# Designing a minibinder against a rhodanese-like protein

An arginine flanked by a valine and a proline offers both a charged tip and a long, greasy stem. It sits in a loop of our target, a rhodanese-like domain-containing protein from Henriciella.

Target sequence: MPVTKGDLMVRKAGGLLIDVRTPDEWRQTGVPVTAHTVSAEDPQFVQKVGELTGGDKSRRIALICRSDNRSAEARDTLMAAGFTNVTSINGGVTGPNGWIDADLPVRPYSN

The starting minibinder, 91 residues long: DPRVDRLVALFRREFPDFRVTPFESAATPRHVVVVLETPDGEGFFVVVRKADIPADDAELLRRIDRIKARIRELRASGKVLGFEVLNLNGN

Modelled complex:
């Protein structure tokens, strides 16, 4: 889905936006302001996403990465674990037509 | 940026008990995020488009007062589990 639809989904429809990049990437660029940070490289990725949803596997989730395949791979991982409403954000944070190209704000990632 | 400096100064005056820090990214040069942290570790991100910062201090203070009222509501709810995101220009 386009980044503007992903931002709107969180703001208006109670969706969950997750930045699946690495902590170094979060520190370098900041994080989409409405996104939670759970790295797709974290061995506990599925568990941590489940905690964010309060165990509701039907919760609407949008995943965002840098501009590569990681968000699509993370979506497939979550779907295999029983999450039923997961999408990947086109363009990621730094790609063409991505979060930053759409002039959407980032927040700091601290510590 | 004098506009950002003025914005931050007014937030610090209106939130004397909070840690108030501006965040700017070269990747998003049209925005500043005012980071407000309570002594208890609760965080609030106030998103501001730089072009939308009122030149009039009275108007800016009215917007900051709306942010203050919203933060009071969120803190009273007991539901601030992480950071909350607010928008200076009408949320």
């Amino acid at each position: 889905m386009p980044v503007t639809k992903g931002d709107l989904m969180v703001r208006k429809a109670g969706g969950l936006l997750i930045d699946v990049r690495t902590p170094d990437e979060w520190r370098q660029t900041g994080v989409p302001v409405t996104a939670h940070t759970v790295s797709a490289e974290d061995p506990q990725f599925v568990q941590k996403v489940g905690e964010l949803t309060g165990g509701d596997k039907s919760r609407r989730i949008a995943l965002i990465c840098r501009s590569d395949n990681r968000s699509a791979e993370a979506r497939d991982t979550l779907m295999a674990a029983g999450f039923t409403n997961v999408t990947s954000i086109n363009g990621g944070v730094t790609g063409p037509n991505g979060w930053i190209d759409a002039d959407l704000p980032v927040r700091p990632y601290s510590n | 940026d004098p506009r950002v400096d003025r914005l931050v100064a007014l937030f610090r005056r209106e939130f004397p008990d909070f840690r108030v820090t501006p965040f700017e990214s070269a990747a998003t040069p049209r925005h500043v995020v005012v980071v407000l942290e309570t002594p208890d570790g609760e965080g609030f991100f106030v998103v501001v488009r730089k072009a939308d910062i009122p030149a009039d201090d009275a108007e800016l203070l009215r917007r900051i007062d709306r942010i203050k009222a919203r933060i009071r509501e969120l803190r009273a709810s007991g539901k601030v589990l992480g950071f909350e995101v607010l928008n200076l220009n009408g949320n």

Every structure here is predicted, and every binding outcome is inferred from those models rather than measured. Changes are always to the binder, and each variant is compared with its parent, the best design so far.

## 1. Positions 27, 35 and 85

What happens on changing alanine 27 to valine, valine 35 to alanine and valine 85 to glutamate?

Result: Predicted affinity decreases, so the parent stays. Its loop residue Ala27 meets target Ile100, while strand residues Val35 and Val85 meet target Pro108 and Val33, respectively. The variant cannot be placed reliably. A charge beside a greasy valine is one possible cause.

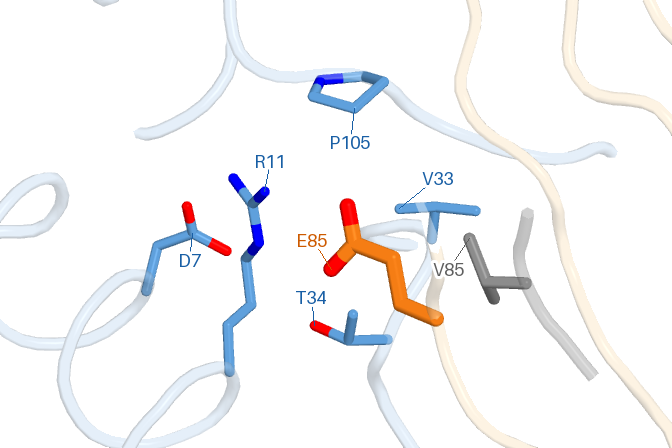
Valine 85 to glutamate, with the old side chain gray, the new one orange, and target residues including Val33 and Thr34 blue. Dashes in these pictures mark polar contacts in a single prediction; the discussion ignores those that don't recur across predictions.

## 2. Positions 35, 45 and 49

What about valine 35 to alanine, phenylalanine 45 to tyrosine and arginine 49 to isoleucine?

Result: Predicted affinity is about the same, and the parent is kept. Strand positions 35 and 45 let go of target Pro108, though Tyr45 still lies against target Arg107. The salt bridge from Arg49 to target Asp103 also disappears, suggesting it is dispensable.

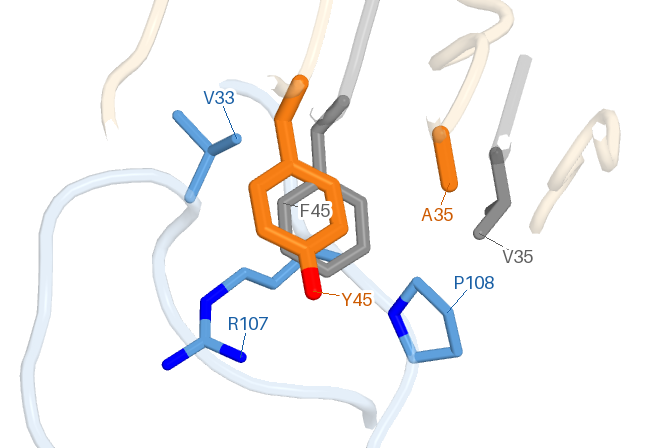
Phenylalanine 45 to tyrosine and valine 35 to alanine, near target Arg107 and Pro108.

## 3. Positions 31 and 47

How do histidine 31 to tyrosine and valine 47 to phenylalanine fare?

Result: The variant is predicted to bind worse and is dropped. In the parent's strands, His31 rests on target Asp103 and Pro105, and Val47 on target Val33 and Pro105. The larger replacements may crowd this proline, but their placement is uncertain.

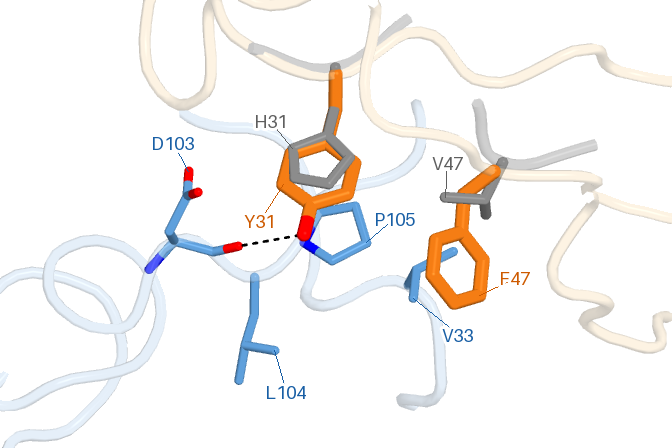
Histidine 31 to tyrosine and valine 47 to phenylalanine, near target Val33, Asp103 and Pro105.

## 4. Position 87

What does changing asparagine 87 to phenylalanine do?

Result: The modelled interaction gets stronger, making this the new parent. Asn87, on the fourth strand, has no lasting contact, whereas Phe87 lies against target Arg11 and Thr34. The ring probably helps by covering the nonpolar parts of those side chains.

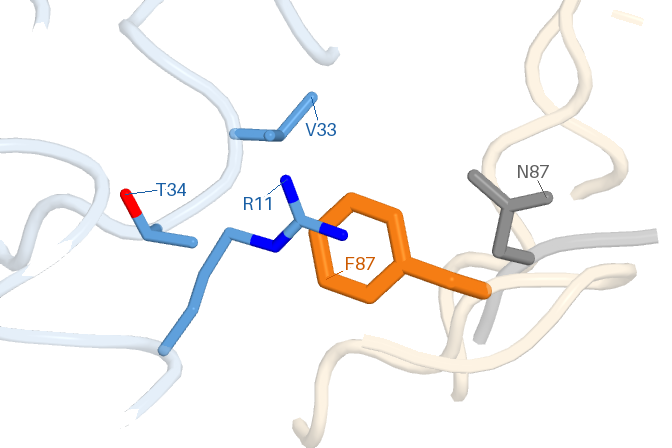
Asparagine 87 to phenylalanine, near target Arg11, Val33 and Thr34.

## 5. Position 83

On the same strand, what comes of phenylalanine 83 to histidine?

Result: The predicted effect is neutral, and the parent stays. Phe83 touches target His36 and Arg107; histidine keeps only the arginine, and binder Val85 loses target Thr34. The lost contacts seem to contribute little here.

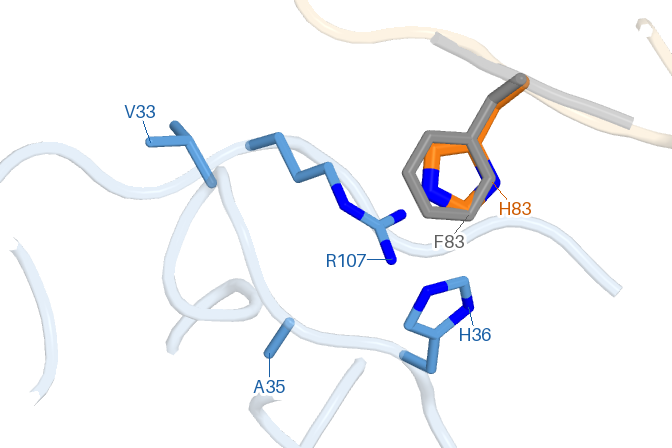
Phenylalanine 83 to histidine, near target His36 and Arg107.

## 6. Positions 47, 49 and 87

What follows from valine 47 to methionine, arginine 49 to proline and phenylalanine 87 to tyrosine?

Result: Predicted affinity decreases sharply, and nothing is kept. In the parent, Val47 meets target Val33 and Pro105, Arg49 pairs with target Asp103, and Phe87 covers target Arg11 and Thr34. No dependable complex emerges for the variant. Proline, lacking a backbone amide hydrogen, could disrupt the third strand, though the other changes may contribute.

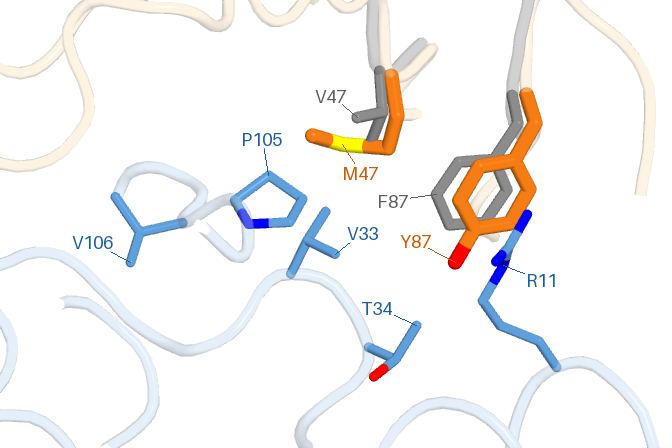
Valine 47 to methionine and phenylalanine 87 to tyrosine, near target Arg11, Val33 and Pro105.

## 7. Position 81

Does changing leucine 81 to arginine matter?

Result: Predicted affinity hardly moves, so leucine stays. Neither residue engages the target consistently from this loop. Elsewhere, binder Phe83 loses target Arg107 and binder Val85 loses target Thr34, at no apparent cost.

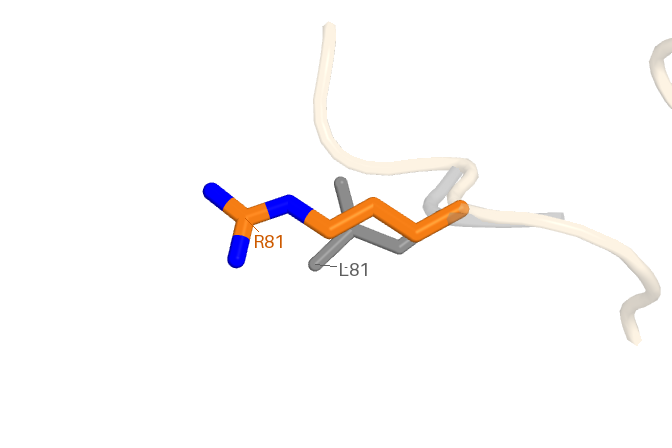
Leucine 81 to arginine, with no target residue near enough to draw.

## 8. Positions 33 and 90

How does the binder respond to valine 33 to tryptophan and glycine 90 to glutamate?

Result: It is predicted to bind far more weakly, and the parent stands. Binder Val33, on the second strand, grazes the target's own Val33 and Val106, while the backbone of loop residue Gly90 hydrogen-bonds to target Arg11. The variant's position is unresolved. Tryptophan may not fit, or the loop may need glycine's flexibility.

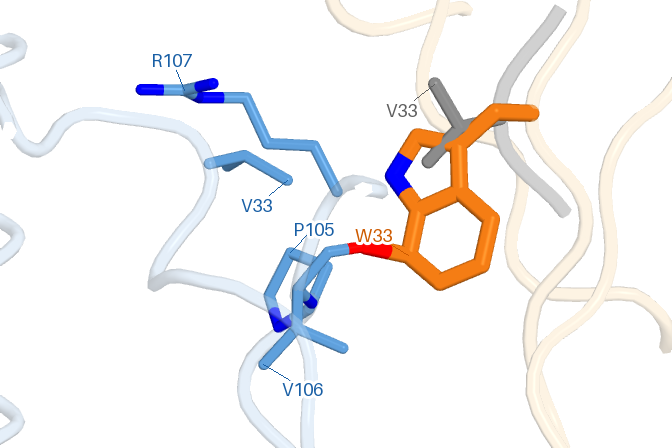
Binder valine 33 to tryptophan, near target Val33 and Val106.

## 9. Positions 23, 49 and 91

What about phenylalanine 23 to lysine, arginine 49 to threonine and asparagine 91 to glutamate?

Result: The predicted effect is strongly negative, and the variant is discarded. The parent's Phe23, on the first strand, spans target Val106, Arg107 and Pro108. Its Arg49 pairs with target Asp103, and its terminal Asn91 hydrogen-bonds to target Arg11 and Lys12. The new contacts cannot be trusted, but trading a ring for a positive charge beside an arginine is plausibly costly.

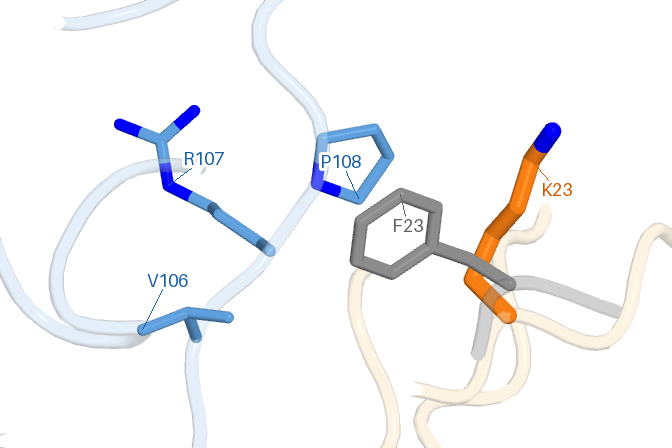
Phenylalanine 23 to lysine, near target Val106, Arg107 and Pro108.

## 10. Positions 47 and 83

What if valine 47 to alanine accompanies phenylalanine 83 to histidine?

Result: Predicted affinity increases, and both changes carry forward. Ala47 only brushes target Val33 and Pro105, and His83 gives up target His36 and Arg107. However, binder His31 gains hydrogen bonds to target Asp103's backbone and side chain, and binder Phe87 reaches target Val33. Since His83 alone is neutral in this parent, alanine likely makes the difference, perhaps by letting its neighbours settle closer.

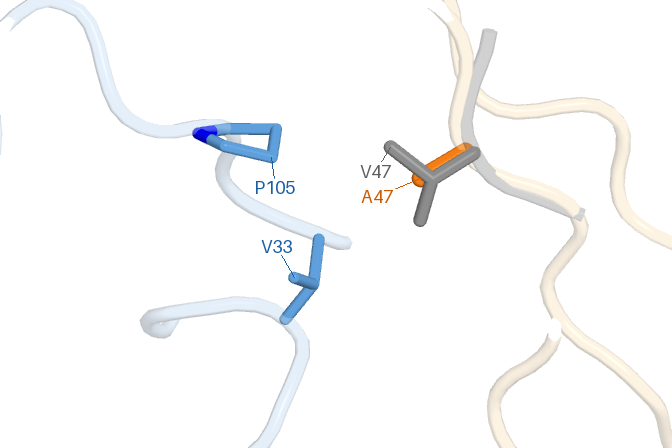
Valine 47 to alanine, near target Val33 and Pro105.

## 11. Positions 23 and 91

Where do phenylalanine 23 to asparagine and asparagine 91 to aspartate lead?

Result: The modelled interaction gets much weaker, so the parent remains. Asn23 keeps target Pro108 but loses target Val106 and Arg107. Asp91 replaces asparagine's hydrogen bonds with a backbone bond to target Arg11 and a salt bridge to target Lys12. As in variant 9, losing the ring is a likely cause, although position 91 changes both times too.

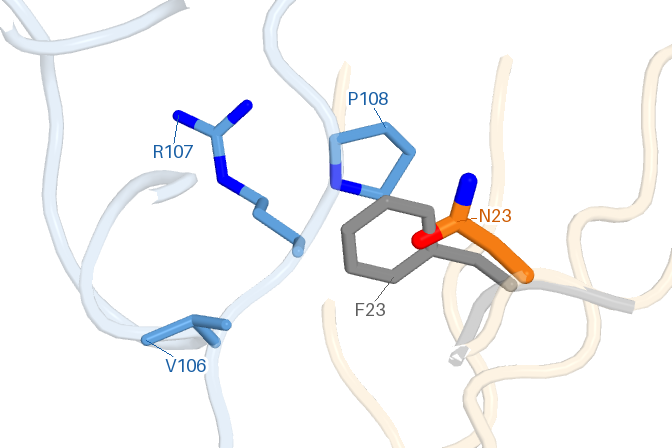
Phenylalanine 23 to asparagine, near target Val106, Arg107 and Pro108.

## 12. Positions 33, 45 and 87

How do valine 33 to methionine, phenylalanine 45 to tyrosine and phenylalanine 87 to threonine fare?

Result: This variant is predicted to bind far worse and is set aside. In the parent, binder Val33 skims target Val106, Phe45 meets target Arg107 and Pro108, and Phe87 covers target Arg11, Val33 and Thr34. The variant finds no convincing fit. Tyr45 is tolerated in variant 2, so suspicion falls on bulk at 33 or the missing ring at 87.

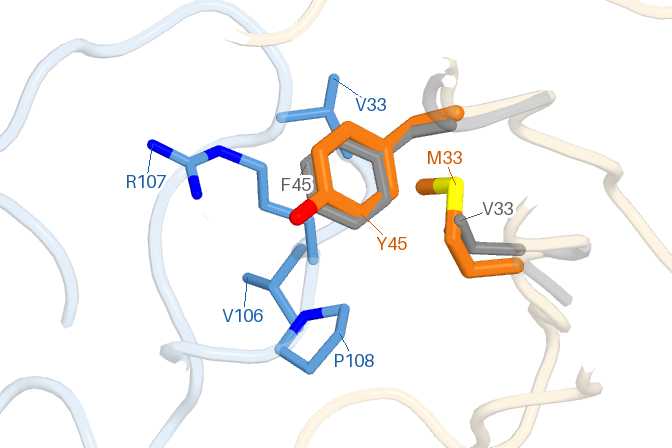
Binder valine 33 to methionine and phenylalanine 45 to tyrosine, near target Val106, Arg107 and Pro108.

## 13. Positions 42 and 85

What comes of glutamate 42 to leucine with valine 85 to alanine?

Result: The variant is predicted to bind more tightly and becomes the parent. Strand position 42 has no stable contact before or after, and Ala85 retains target Val33 and Thr34. Binder Ala47, Leu81 and His83 gain packing against target Pro105, Leu52 and His36, respectively. A smaller residue at 85 may allow a closer approach, but neither change is tested alone.

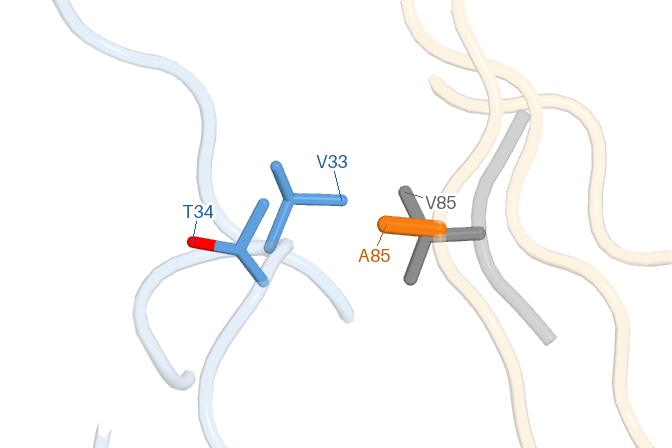
Valine 85 to alanine, near target Val33 and Thr34.

## 14. Positions 21, 37 and 45

What happens with threonine 21 to glutamate, glutamate 37 to arginine and phenylalanine 45 to tyrosine, all on strands?

Result: The modelled interaction is essentially unchanged, and the parent stays. Position 21 remains unengaged, Arg37 gains a hydrogen bond to target Ser110, and Tyr45 preserves the packing against target Arg107 and Pro108. Binder Asn91 also leans on target Lys12. Extra contacts need not raise predicted affinity.

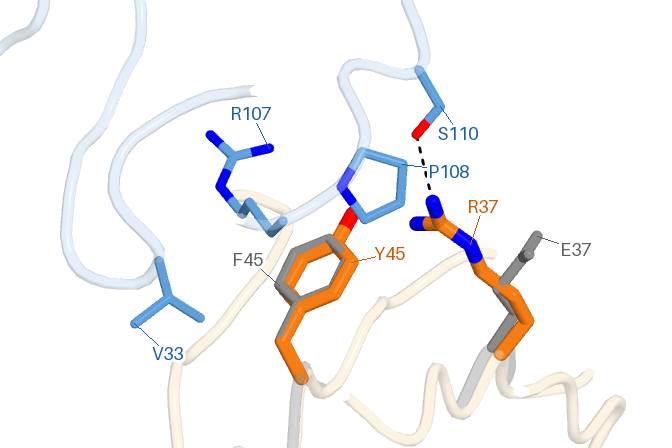
Phenylalanine 45 to tyrosine and glutamate 37 to arginine, near target Arg107, Pro108 and Ser110.

## 15. Positions 27, 43 and 81

What about alanine 27 to leucine, glycine 43 to leucine and leucine 81 to arginine?

Result: The predicted effect is positive, and all three carry forward. Leu27 keeps target Ile100 and adds target Thr29, while strand position 43 still has no regular partner. Arg81 trades target Leu52 for glancing contact with target His36, Glu51 and Gly54. Leu27's longer nonpolar reach is a plausible explanation, though it is not isolated.

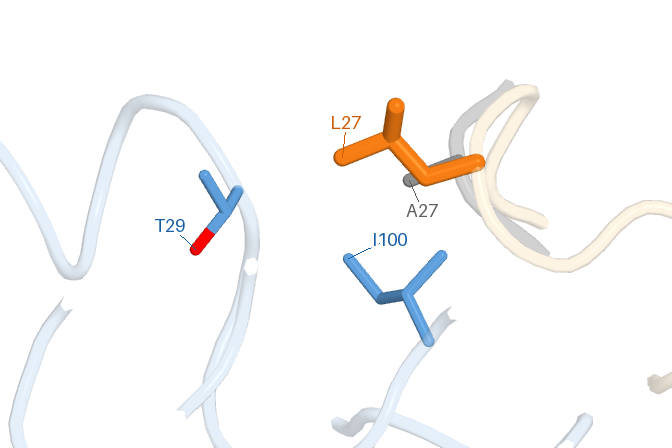
Alanine 27 to leucine, near target Thr29 and Ile100.

## 16. Position 45

What does changing phenylalanine 45 to methionine do?

Result: Predicted affinity decreases, so phenylalanine stays. Met45 holds target Arg107 but loses target Pro108, while binder Thr28 picks up target Val106. Tyrosine also loses that proline in variant 2 without an overall penalty, so the flat, rigid ring may matter more than that particular contact.

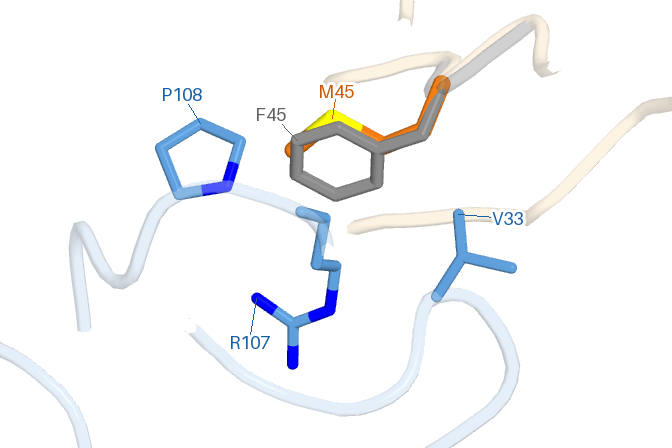
Phenylalanine 45 to methionine, near target Arg107 and Pro108.

## 17. Positions 25 and 30

How do the loop changes serine 25 to tyrosine and arginine 30 to tyrosine play out?

Result: The variant is predicted to bind more weakly and is not kept. Tyr25 presses on target Thr29 and Val106, which serine only grazes, and position 30 still skims target Asp103. Binder Thr28 gains target Ile100, but Leu27 loses target Thr29 and Ile100, and binder His31 loses its hydrogen bond to target Asp103's side chain. The rings may displace better-placed neighbours.

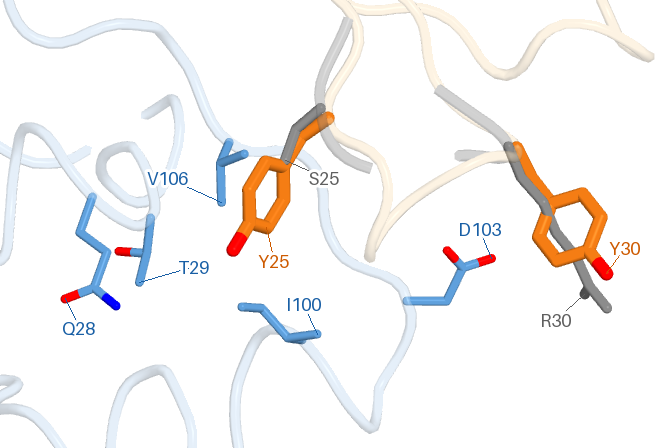
Serine 25 to tyrosine and arginine 30 to tyrosine, near target Thr29, Ile100, Asp103 and Val106.

## 18. Positions 85 and 87

What follows from alanine 85 to leucine with phenylalanine 87 to isoleucine?

Result: Predicted affinity decreases greatly, and the parent is retained. Leu85 still meets target Val33 and Thr34, but Ile87 leaves both and scarcely reaches target Arg11. Binder Gly90 and Asn91 lose their hydrogen bonds to that arginine, and binder His31 loses target Leu104. Added bulk, the lost ring or both may unseat the binder's tail.

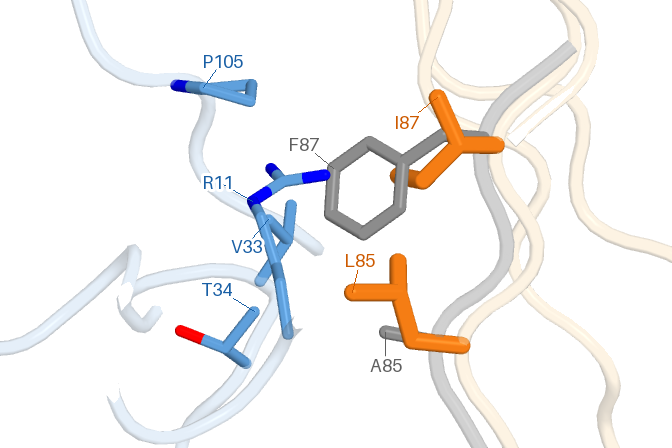
Phenylalanine 87 to isoleucine and alanine 85 to leucine, near target Arg11, Val33 and Thr34.

## What this target wants

The best design is variant 15, predicted to bind far better than the start. It carries Leu27, Leu42, Leu43, Ala47, Arg81, His83, Ala85 and Phe87.

Its sequence: DPRVDRLVALFRREFPDFRVTPFESALTPRHVVVVLETPDGLLFFVAVRKADIPADDAELLRRIDRIKARIRELRASGKVRGHEALFLNGN

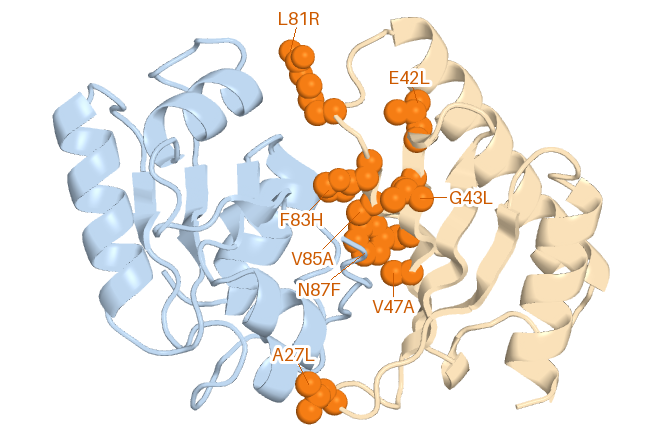
The final complex, with the target pale blue, the binder pale orange and the side chains that differ from the start as orange spheres.

The predictions favor aromatic rings against the target's arginines and nearby nonpolar surface. Binder Phe87 covers target Arg11, Val33 and Thr34, and Phe45, for which tyrosine can substitute, covers target Arg107 and Pro108. Single changes support both positions. Binder Phe23, across target Val106 to Pro108, looks important on the evidence of combined changes.

Among these rings, the models favor small residues, with alanine at binder positions 47 and 85. They also favor a design with Leu27 reaching target Thr29 and Ile100, His31 hydrogen-bonding to target Asp103, and the Gly90 and Asn91 tail bonding to target Arg11 and Lys12. Binder Arg49's salt bridge appears optional.

The predictions argue against removing the rings at binder positions 23, 45 and 87. Less certainly, because the changes come in groups, they discourage bulk at 31, 33, 47 or 85, charge at 85, proline at 49, acidic residues in the tail and tyrosines at 25 and 30.